# Interface mutations in a minibinder against a response regulator receiver

The binder covers a largely hydrophobic patch on a response regulator receiver from Flavobacteriaceae, formed by a helix and a neighbouring loop. All structures and binding effects described here come from computation rather than experiment.

Target sequence: MKTVNSIYIVDDDPITVFGISKMLGCLVECDDITSFQNGKEALDDIHNRLTSKKGLPDVIFLDINMPILDGWGFLEEFLKLDIPKKIRINIVTSSIDPADYEKWLRYKKTTHHFIDYKNKPIFKIEAQDIEHIDLAS

Starting binder, 92 residues: MKVSGEHFLDLMEEVLTEHAESDEDLQAARDARRETSEFFAEGLLPPRLSVDEAITLFGYMASEALPKQFDAALATFKRRIKVLARRVARNQ

The two are predicted to dock like this:
């Protein structure tokens, strides 16, 4: 079982949060799995962790369509932060819009973070979905 | 349109049982119902589910319970949950 220090689940759908949490409990040992209902709450928690020297998340499961600050809005602000640590961001979306897929490709090229793109619903999480260490970087 | 957790539990077990191909599958269907009932009782799931929420929850439980029959079971559940939700709405 892999050890991960902190995981964010950013999704306003309680069933998706439940399902991801259930699958993670079988895959990884992590004492800090935190969920947020929108990008604003998640971004605020990132800022709090930066100023308090608390550990940043290693993995983020990120929905696109959310109230207040959506997933693209969160990602835009998150990627402006100077974070040397590599963080894995798994975008999890019900969108079938090719523009969202193209947007993912563009963001993926602009950062040292890992960004993957998955269509909802996701009924399986694998070890690669929580890989967050790149020894070559 | 929403259905209760009890309506969900009844339909989920019905669909899983219909797609069971062994005694192990039948036991998995019973275990899925029991486990999901416990999640409702613990407040880990909304007490009433939209059609989309029910489909998603069924997918999580069926992927574990009947992985080989998952696609067929999910297709059956999708059709039946819509009928059930309309019936519940008419009987209010």
């Amino acid at each position: 079982m892999k050890t991960v220090n902190s995981i964010y689940i950013v999704d306003d759908d309680p069933i998706t949060v439940f399902g991801i949490s259930k699958m993670l409990g079988c895959l990884v040992e992590c004492d800090d799995i935190t969920s947020f209902q929108n990008g604003k709450e998640a971004l605020d928690d990132i800022h709090n962790r930066l100023t308090s020297k608390k550990g940043l998340p290693d993995v983020i499961f990120l929905d696109i369509n959310m109230p207040i600050l959506d997933g693209w809005g969160f990602l835009e602000e998150f990627l402006k932060l100077d974070i040397p640590k590599k963080i894995r961001i798994n975008i999890v979306t019900s969108s079938i819009d090719p523009a969202d897929y193209e947007k993912w490709l563009r963001y993926k090229k602009t950062t040292h973070h890992f960004i993957d793109y998955k269509n909802k619903p996701i009924f399986k999480i694998e070890a690669q979905d929580i890989e967050h260490i790149d020894l070559a970087s | 349109m929403k259905v209760s957790g009890e309506h969900f539990l009844d339909l989920m077990e019905e669909v899983l049982t219909e797609h069971a191909e062994s005694d192990e599958d039948l036991q998995a269907a019973r275990d899925a119902r029991r486990e999901t009932s416990e999640f409702f009782a613990e407040g880990l799931l909304p007490p009433r589910l939209s059609v989309d929420e029910a489909i998603t929850l069924f997918g999580y439980m069926a992927s574990e319970a009947l992985p080989k029959q998952f696609d067929a079971a999910l297709a059956t559940f999708k059709r039946r949950i819509k009928v059930l939700a309309r019936r519940v709405a008419r009987n209010q």

The target helix presents P14, I15, F18, G19, K22 and M23, and the target loop contributes F123. The binder meets them with its helices 2, 3 and 4 and the loop after helix 2. Each variant is made from, and compared with, the incumbent, meaning the best design so far. All mutations are in the binder.

## M61H

M61, on binder helix 3, rests against target K22. M61H likely makes binding neither tighter nor looser than in the starting design, which remains the incumbent. Histidine touches both F18 and K22 of the target, so its ring appears to be an adequate substitute for methionine.

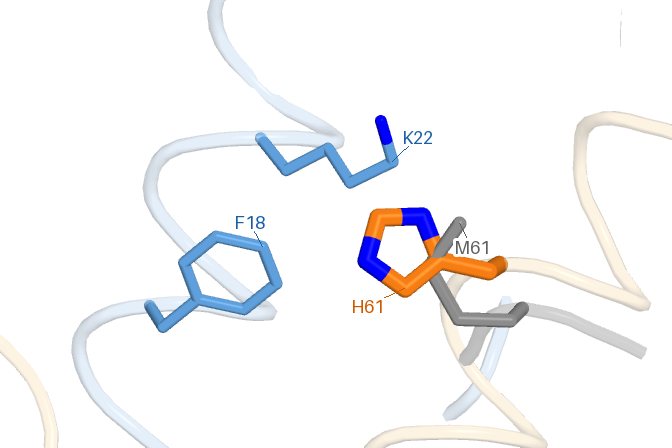
M61H beside target F18 and K22, with the old side chain in gray, the new one in orange and target residues in blue. These views use one predicted model apiece and draw its polar contacts as dashes; the text counts only contacts that most of the models share.

## T56I

T56, also on helix 3, contacts target I15. The T56I variant is expected to bind on par with the incumbent, and it is not kept. Isoleucine also reaches target P121, and binder Y60 gains a hydrogen bond to the backbone of target I122, but these additions bring no evident advantage.

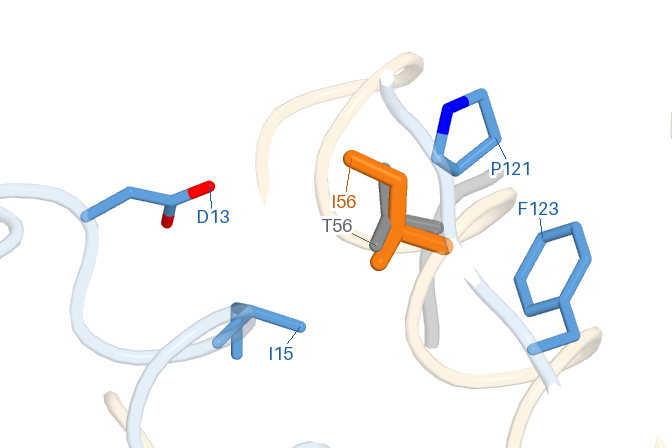
T56I with target D13, I15, P121 and F123.

## Y60R

Y60, on helix 3, lies across target I15, G19, M23 and F123. With Y60R, the binder is predicted to underperform the incumbent. Arginine stays against target G19 and M23 and hydrogen-bonds to the F123 backbone, but gives up packing with I15 and F123. A charged group probably suits this nonpolar surface poorly.

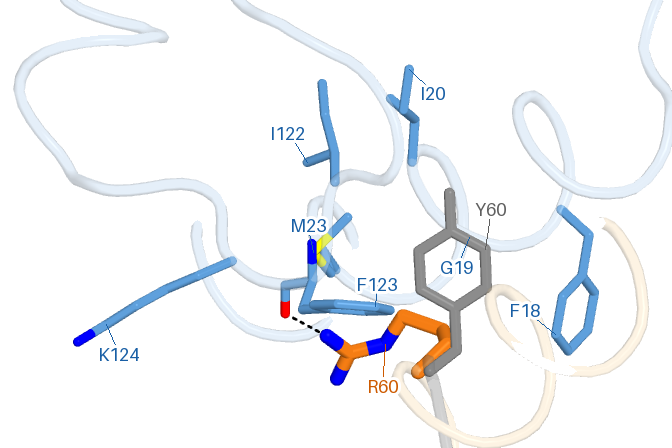
Y60R among target residues including G19, M23 and F123.

## T56V/Y60L

Binder T56 and Y60 both touch target I15, and Y60 extends to target G19, M23 and F123. Swapping in T56V/Y60L is expected to give a stronger binder, and the pair is carried forward.

Valine contacts target I15 and P121, while leucine covers target G19, M23 and F123. Binder E35 loses its salt bridge to target K22. Compact aliphatic side chains may fit well between the target's helix and loop, although neither mutation can be credited alone.

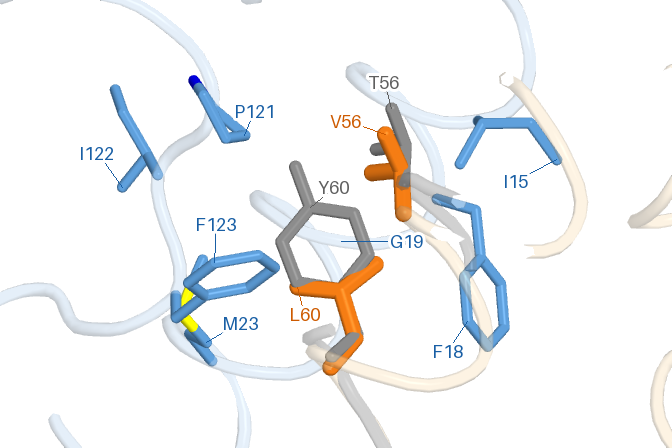
T56V/Y60L with target residues including I15, G19, M23, P121 and F123.

## F39W/V56L

F39, on binder helix 2, lies against target F18 and K22, and V56 meets target I15 and P121. F39W/V56L likely makes the binder much looser than the incumbent.

Tryptophan keeps the same partners, whereas leucine trades target P121 for T16 and F123. Binder L57 and M61 lose their contacts with target F18 and K22, respectively, suggesting that added bulk at one or both sites displaces helix 3.

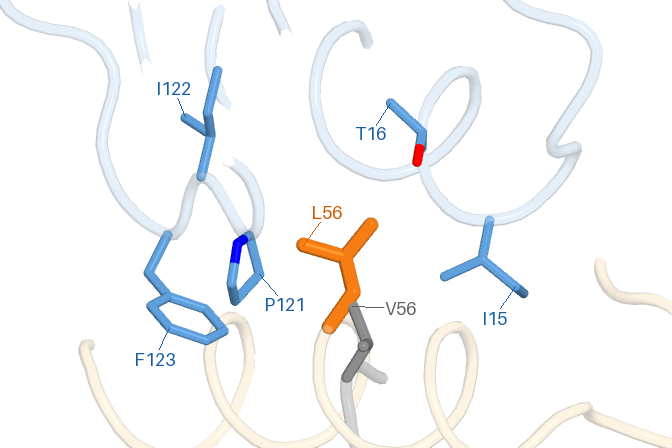
V56L with target I15, T16, P121, I122 and F123.

## M61W/E64Y

On helix 3, M61 leans on target K22 and E64 forms a salt bridge with it. The M61W/E64Y variant is predicted to bind far more weakly than the incumbent.

Tryptophan remains on target K22, but tyrosine contacts target C26 instead. Binder E35 regains its bridge to the lysine, while binder F39 loses touch with it. Removing the E64 charge, crowding the lysine with large rings, or both could be responsible.

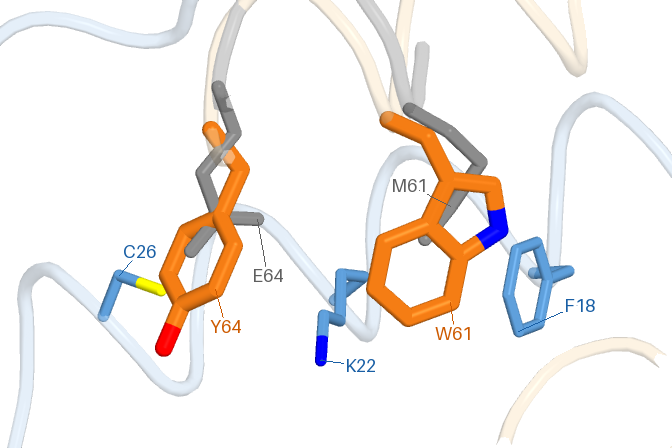
M61W/E64Y with target F18, K22 and C26.

## L57M

L57, on helix 3, sits against target F18. In the modelled comparison, L57M underperforms the incumbent. Methionine still reaches target F18, but binder V56 no longer meets target P121. Branched leucine may hold this part of the interface in place better than a flexible, linear chain.

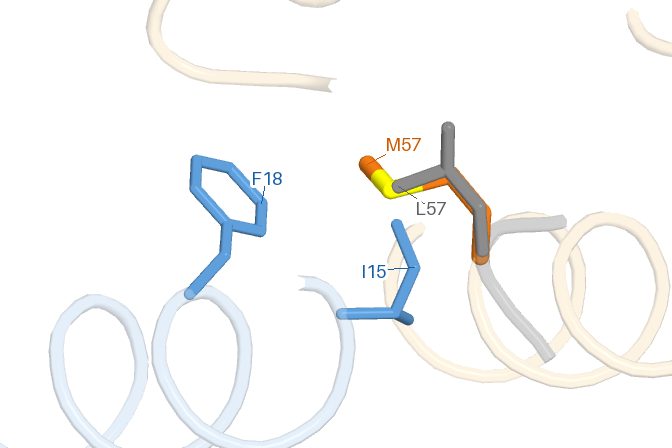
L57M beside target I15 and F18.

## L57F/L60V

Binder L57 contacts target F18, and binder L60 spans target G19, M23 and F123. Swapping in L57F/L60V is predicted to leave a much weaker binder.

Phenylalanine stays on target F18, but valine retains only target M23. Binder P46 and V56 also lose target P14 and P121, respectively, and gains elsewhere do not compensate. Valine is plausibly too short for its site, and phenylalanine may be too bulky.

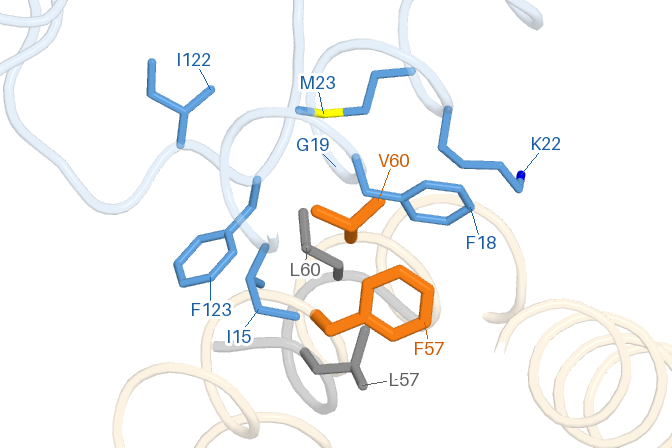
L57F/L60V with target residues including F18, G19, M23 and F123.

## F39Q/P46S

F39 touches target F18 and K22, while P46, in the binder loop, rests on target P14 and I15. F39Q/P46S likely makes binding neither tighter nor looser, and the incumbent stands.

Glutamine keeps target F18, serine makes no lasting contact, and binder L45 leaves F18. Binder E35 now lies against target F18 and K22 and forms a salt bridge with the lysine, which may offset the losses.

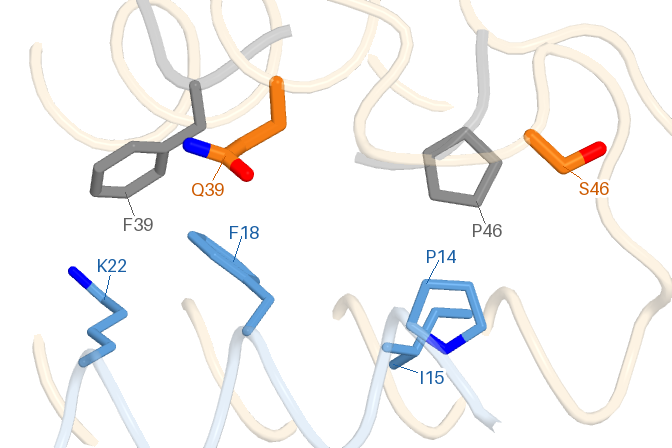
F39Q/P46S with target P14, I15, F18 and K22.

## E35Y

In the incumbent, E35 on helix 2 only grazes target K22. The E35Y variant is predicted to show weaker binding. Tyrosine merely brushes target F18 and K22, and binder F39 loses its contact with the lysine. Glutamate may supply useful electrostatic attraction even without a steady salt bridge.

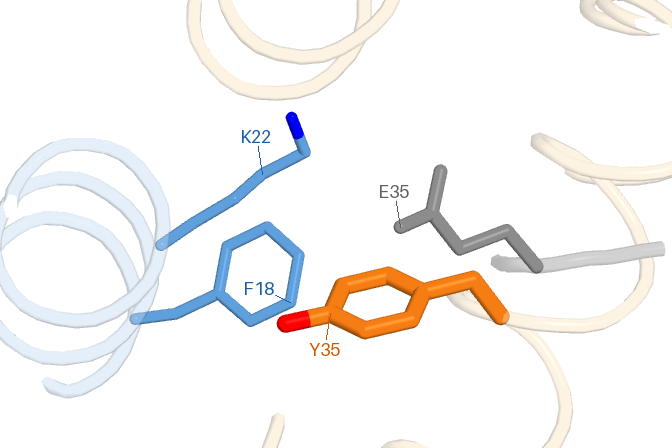
E35Y beside target F18 and K22.

## V56F/E64I

Binder V56 contacts target I15 and P121, and binder E64 pairs with the charge of target K22. With V56F/E64I, the binder is computed to underperform the incumbent.

Phenylalanine adds target T16 and F123, and isoleucine touches target K22 and C26. Binder F39 and M61 lose the lysine, though E35 bridges to it again. The extra nonpolar contact apparently cannot make up for the lost charge, a poorer fit around position 56, or both.

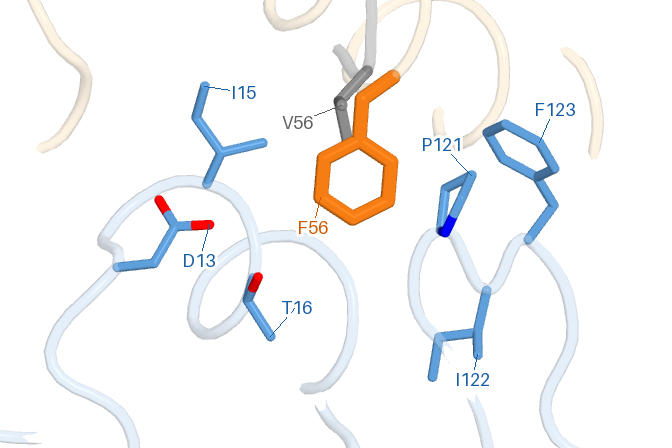
V56F with target residues including I15, T16, P121 and F123.

## E35R/L60T

Binder E35 is in marginal contact with target K22, while L60 covers target G19, M23 and F123. Swapping in E35R/L60T is expected to weaken binding greatly.

Arginine puts a positive charge near target K22, and threonine only skims the surface that leucine covers. Charge repulsion and lost hydrophobic packing are both plausible causes, and this variant does not separate them.

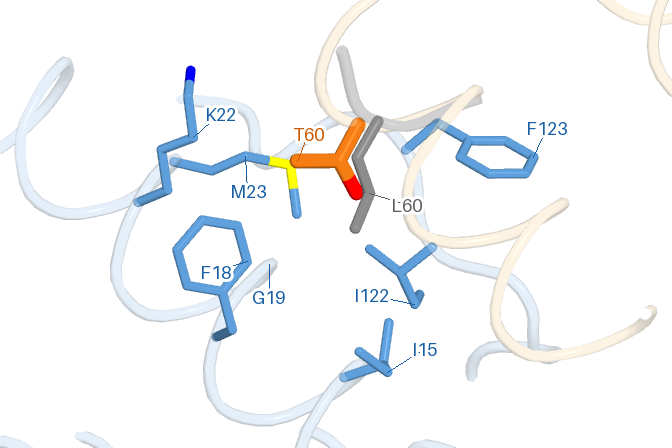
L60T with target residues including G19, K22, M23, I122 and F123.

## E35W

This mutation replaces binder E35, at the fringe of target K22, with tryptophan. E35W likely makes the binder looser than the incumbent. The indole finds no stable partner on the target. As with tyrosine, the ring seems to offer nothing in exchange for the negative charge.

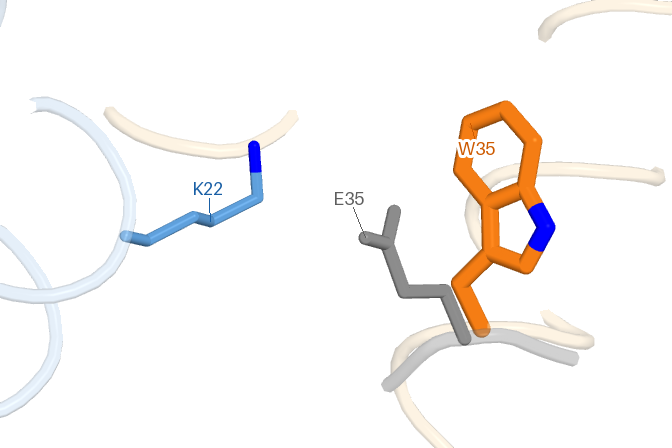
E35W beside target K22.

## E53M/M61Y

E53, on helix 3, touches target I15 and lies near the like-charged target D13, while M61 contacts target K22. The E53M/M61Y variant is expected to show much weaker binding than the incumbent.

Methionine meets target P14 and I15, and tyrosine stays on target K22, but binder F39 and V56 lose target K22 and P121, respectively. Any relief of repulsion is apparently outweighed, perhaps by the large ring at 61, although neither mutation is tested alone.

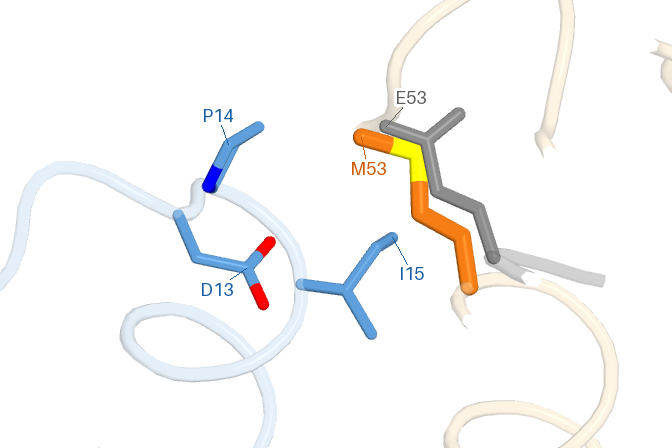
E53M with target D13, P14 and I15.

## F39A

The ring of binder F39 lies against target F18 and K22. With F39A, the binder is predicted to outperform the incumbent, and the mutation joins T56V/Y60L.

Alanine still touches target F18, and the salt bridge from binder E35 to target K22 returns. A small side chain may leave room for that pair without disturbing other packing. The bridge alone is not sufficient, since it also appears in several variants that fare worse.

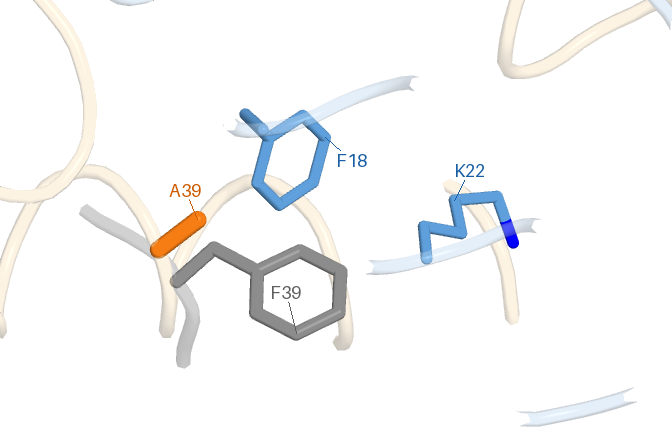
F39A beside target F18 and K22.

## S63A/L74M

S63, on helix 3, hydrogen-bonds to the backbone of target F123, while L74, on helix 4, has no persistent target contact. Swapping in S63A/L74M is expected to strengthen binding, and both mutations enter the incumbent.

Alanine gives up the hydrogen bond and only brushes target F123, whereas methionine settles against that residue. Binder E64 also adds packing with target K22. Better nonpolar enclosure of target F123 may explain the gain, which belongs to the pair.

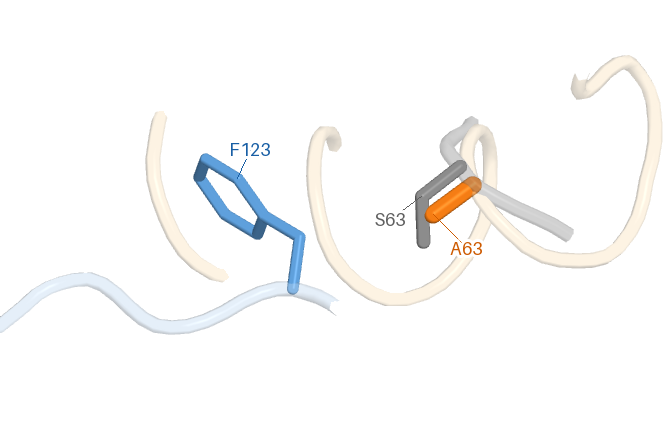
S63A beside target F123.

## E64V

Binder E64 now lies along target K22 as well as forming a salt bridge with it. E64V likely makes the binder looser than the incumbent. Valine contacts target K22 and C26 but cannot pair with a charge. This single mutation suggests that the salt bridge is worth more than the nonpolar contact replacing it.

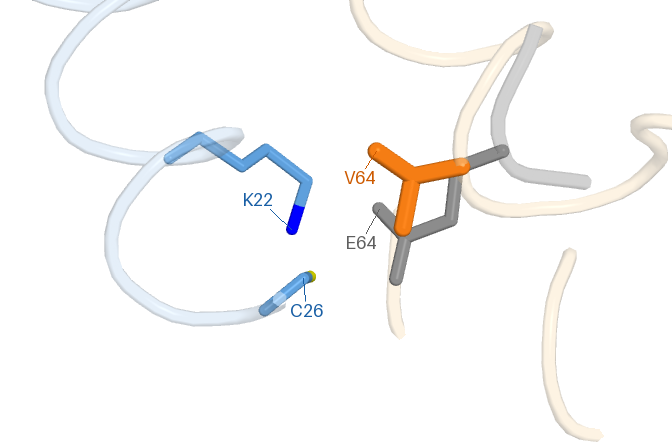
E64V beside target K22 and C26.

## L44F

L44, in the binder loop, makes only glancing contact with target P14. The L44F variant is predicted to bind on par with the incumbent, and it is not kept. Phenylalanine touches target P14 just as lightly, so the position seems peripheral.

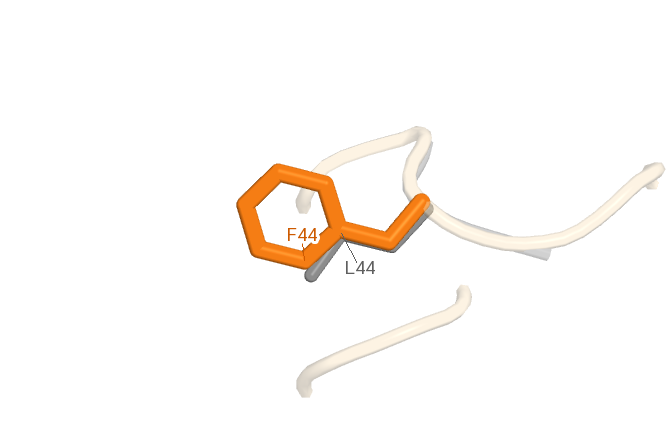
L44F, with no target residue near enough to be drawn.

## The resulting design and what the target favors

The best design carries F39A/T56V/Y60L/S63A/L74M. It is predicted to bind far better than the starting design, and its interface is modelled with confidence.

Final sequence: MKVSGEHFLDLMEEVLTEHAESDEDLQAARDARRETSEAFAEGLLPPRLSVDEAIVLFGLMAAEALPKQFDAAMATFKRRIKVLARRVARNQ

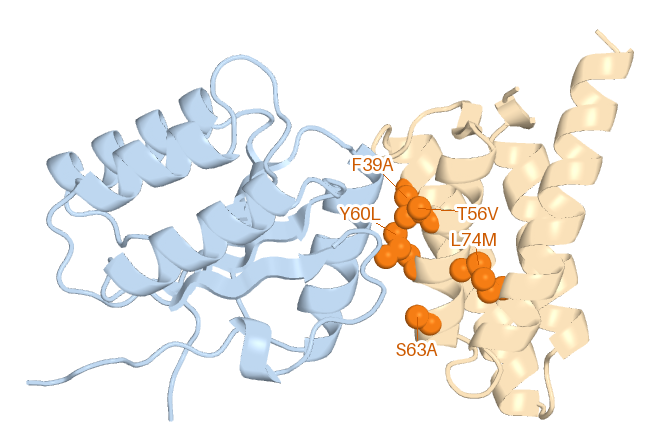
The whole final complex, with the target in pale blue, the binder in pale orange and side chains that differ from the start as orange spheres.

The predictions favor an aliphatic core on binder helix 3: valine at 56 against target I15 and P121, leucine at 57 against target F18, and leucine at 60 against target G19 and F123. Binder F70 and M74 also meet target F123, with M74 favored in combination with A63. Around this core, binder A39 and L45 contact target F18, and binder P46 and E53 contact target I15. Target K22 is best matched by glutamates at binder positions 35 and 64, with a medium-sized side chain such as methionine at 61.

The predictions disfavor replacing either of those glutamates with a hydrophobic or aromatic residue, and placing methionine at 57 or arginine at 60. Paired mutations also caution, less directly, against large rings at 39, 56, 57 and 61, leucine at 56, short side chains at 60 and a positive charge at 35. Overall, the modelled target prefers modestly sized nonpolar side chains on its hydrophobic patch and negative charges around its lysine.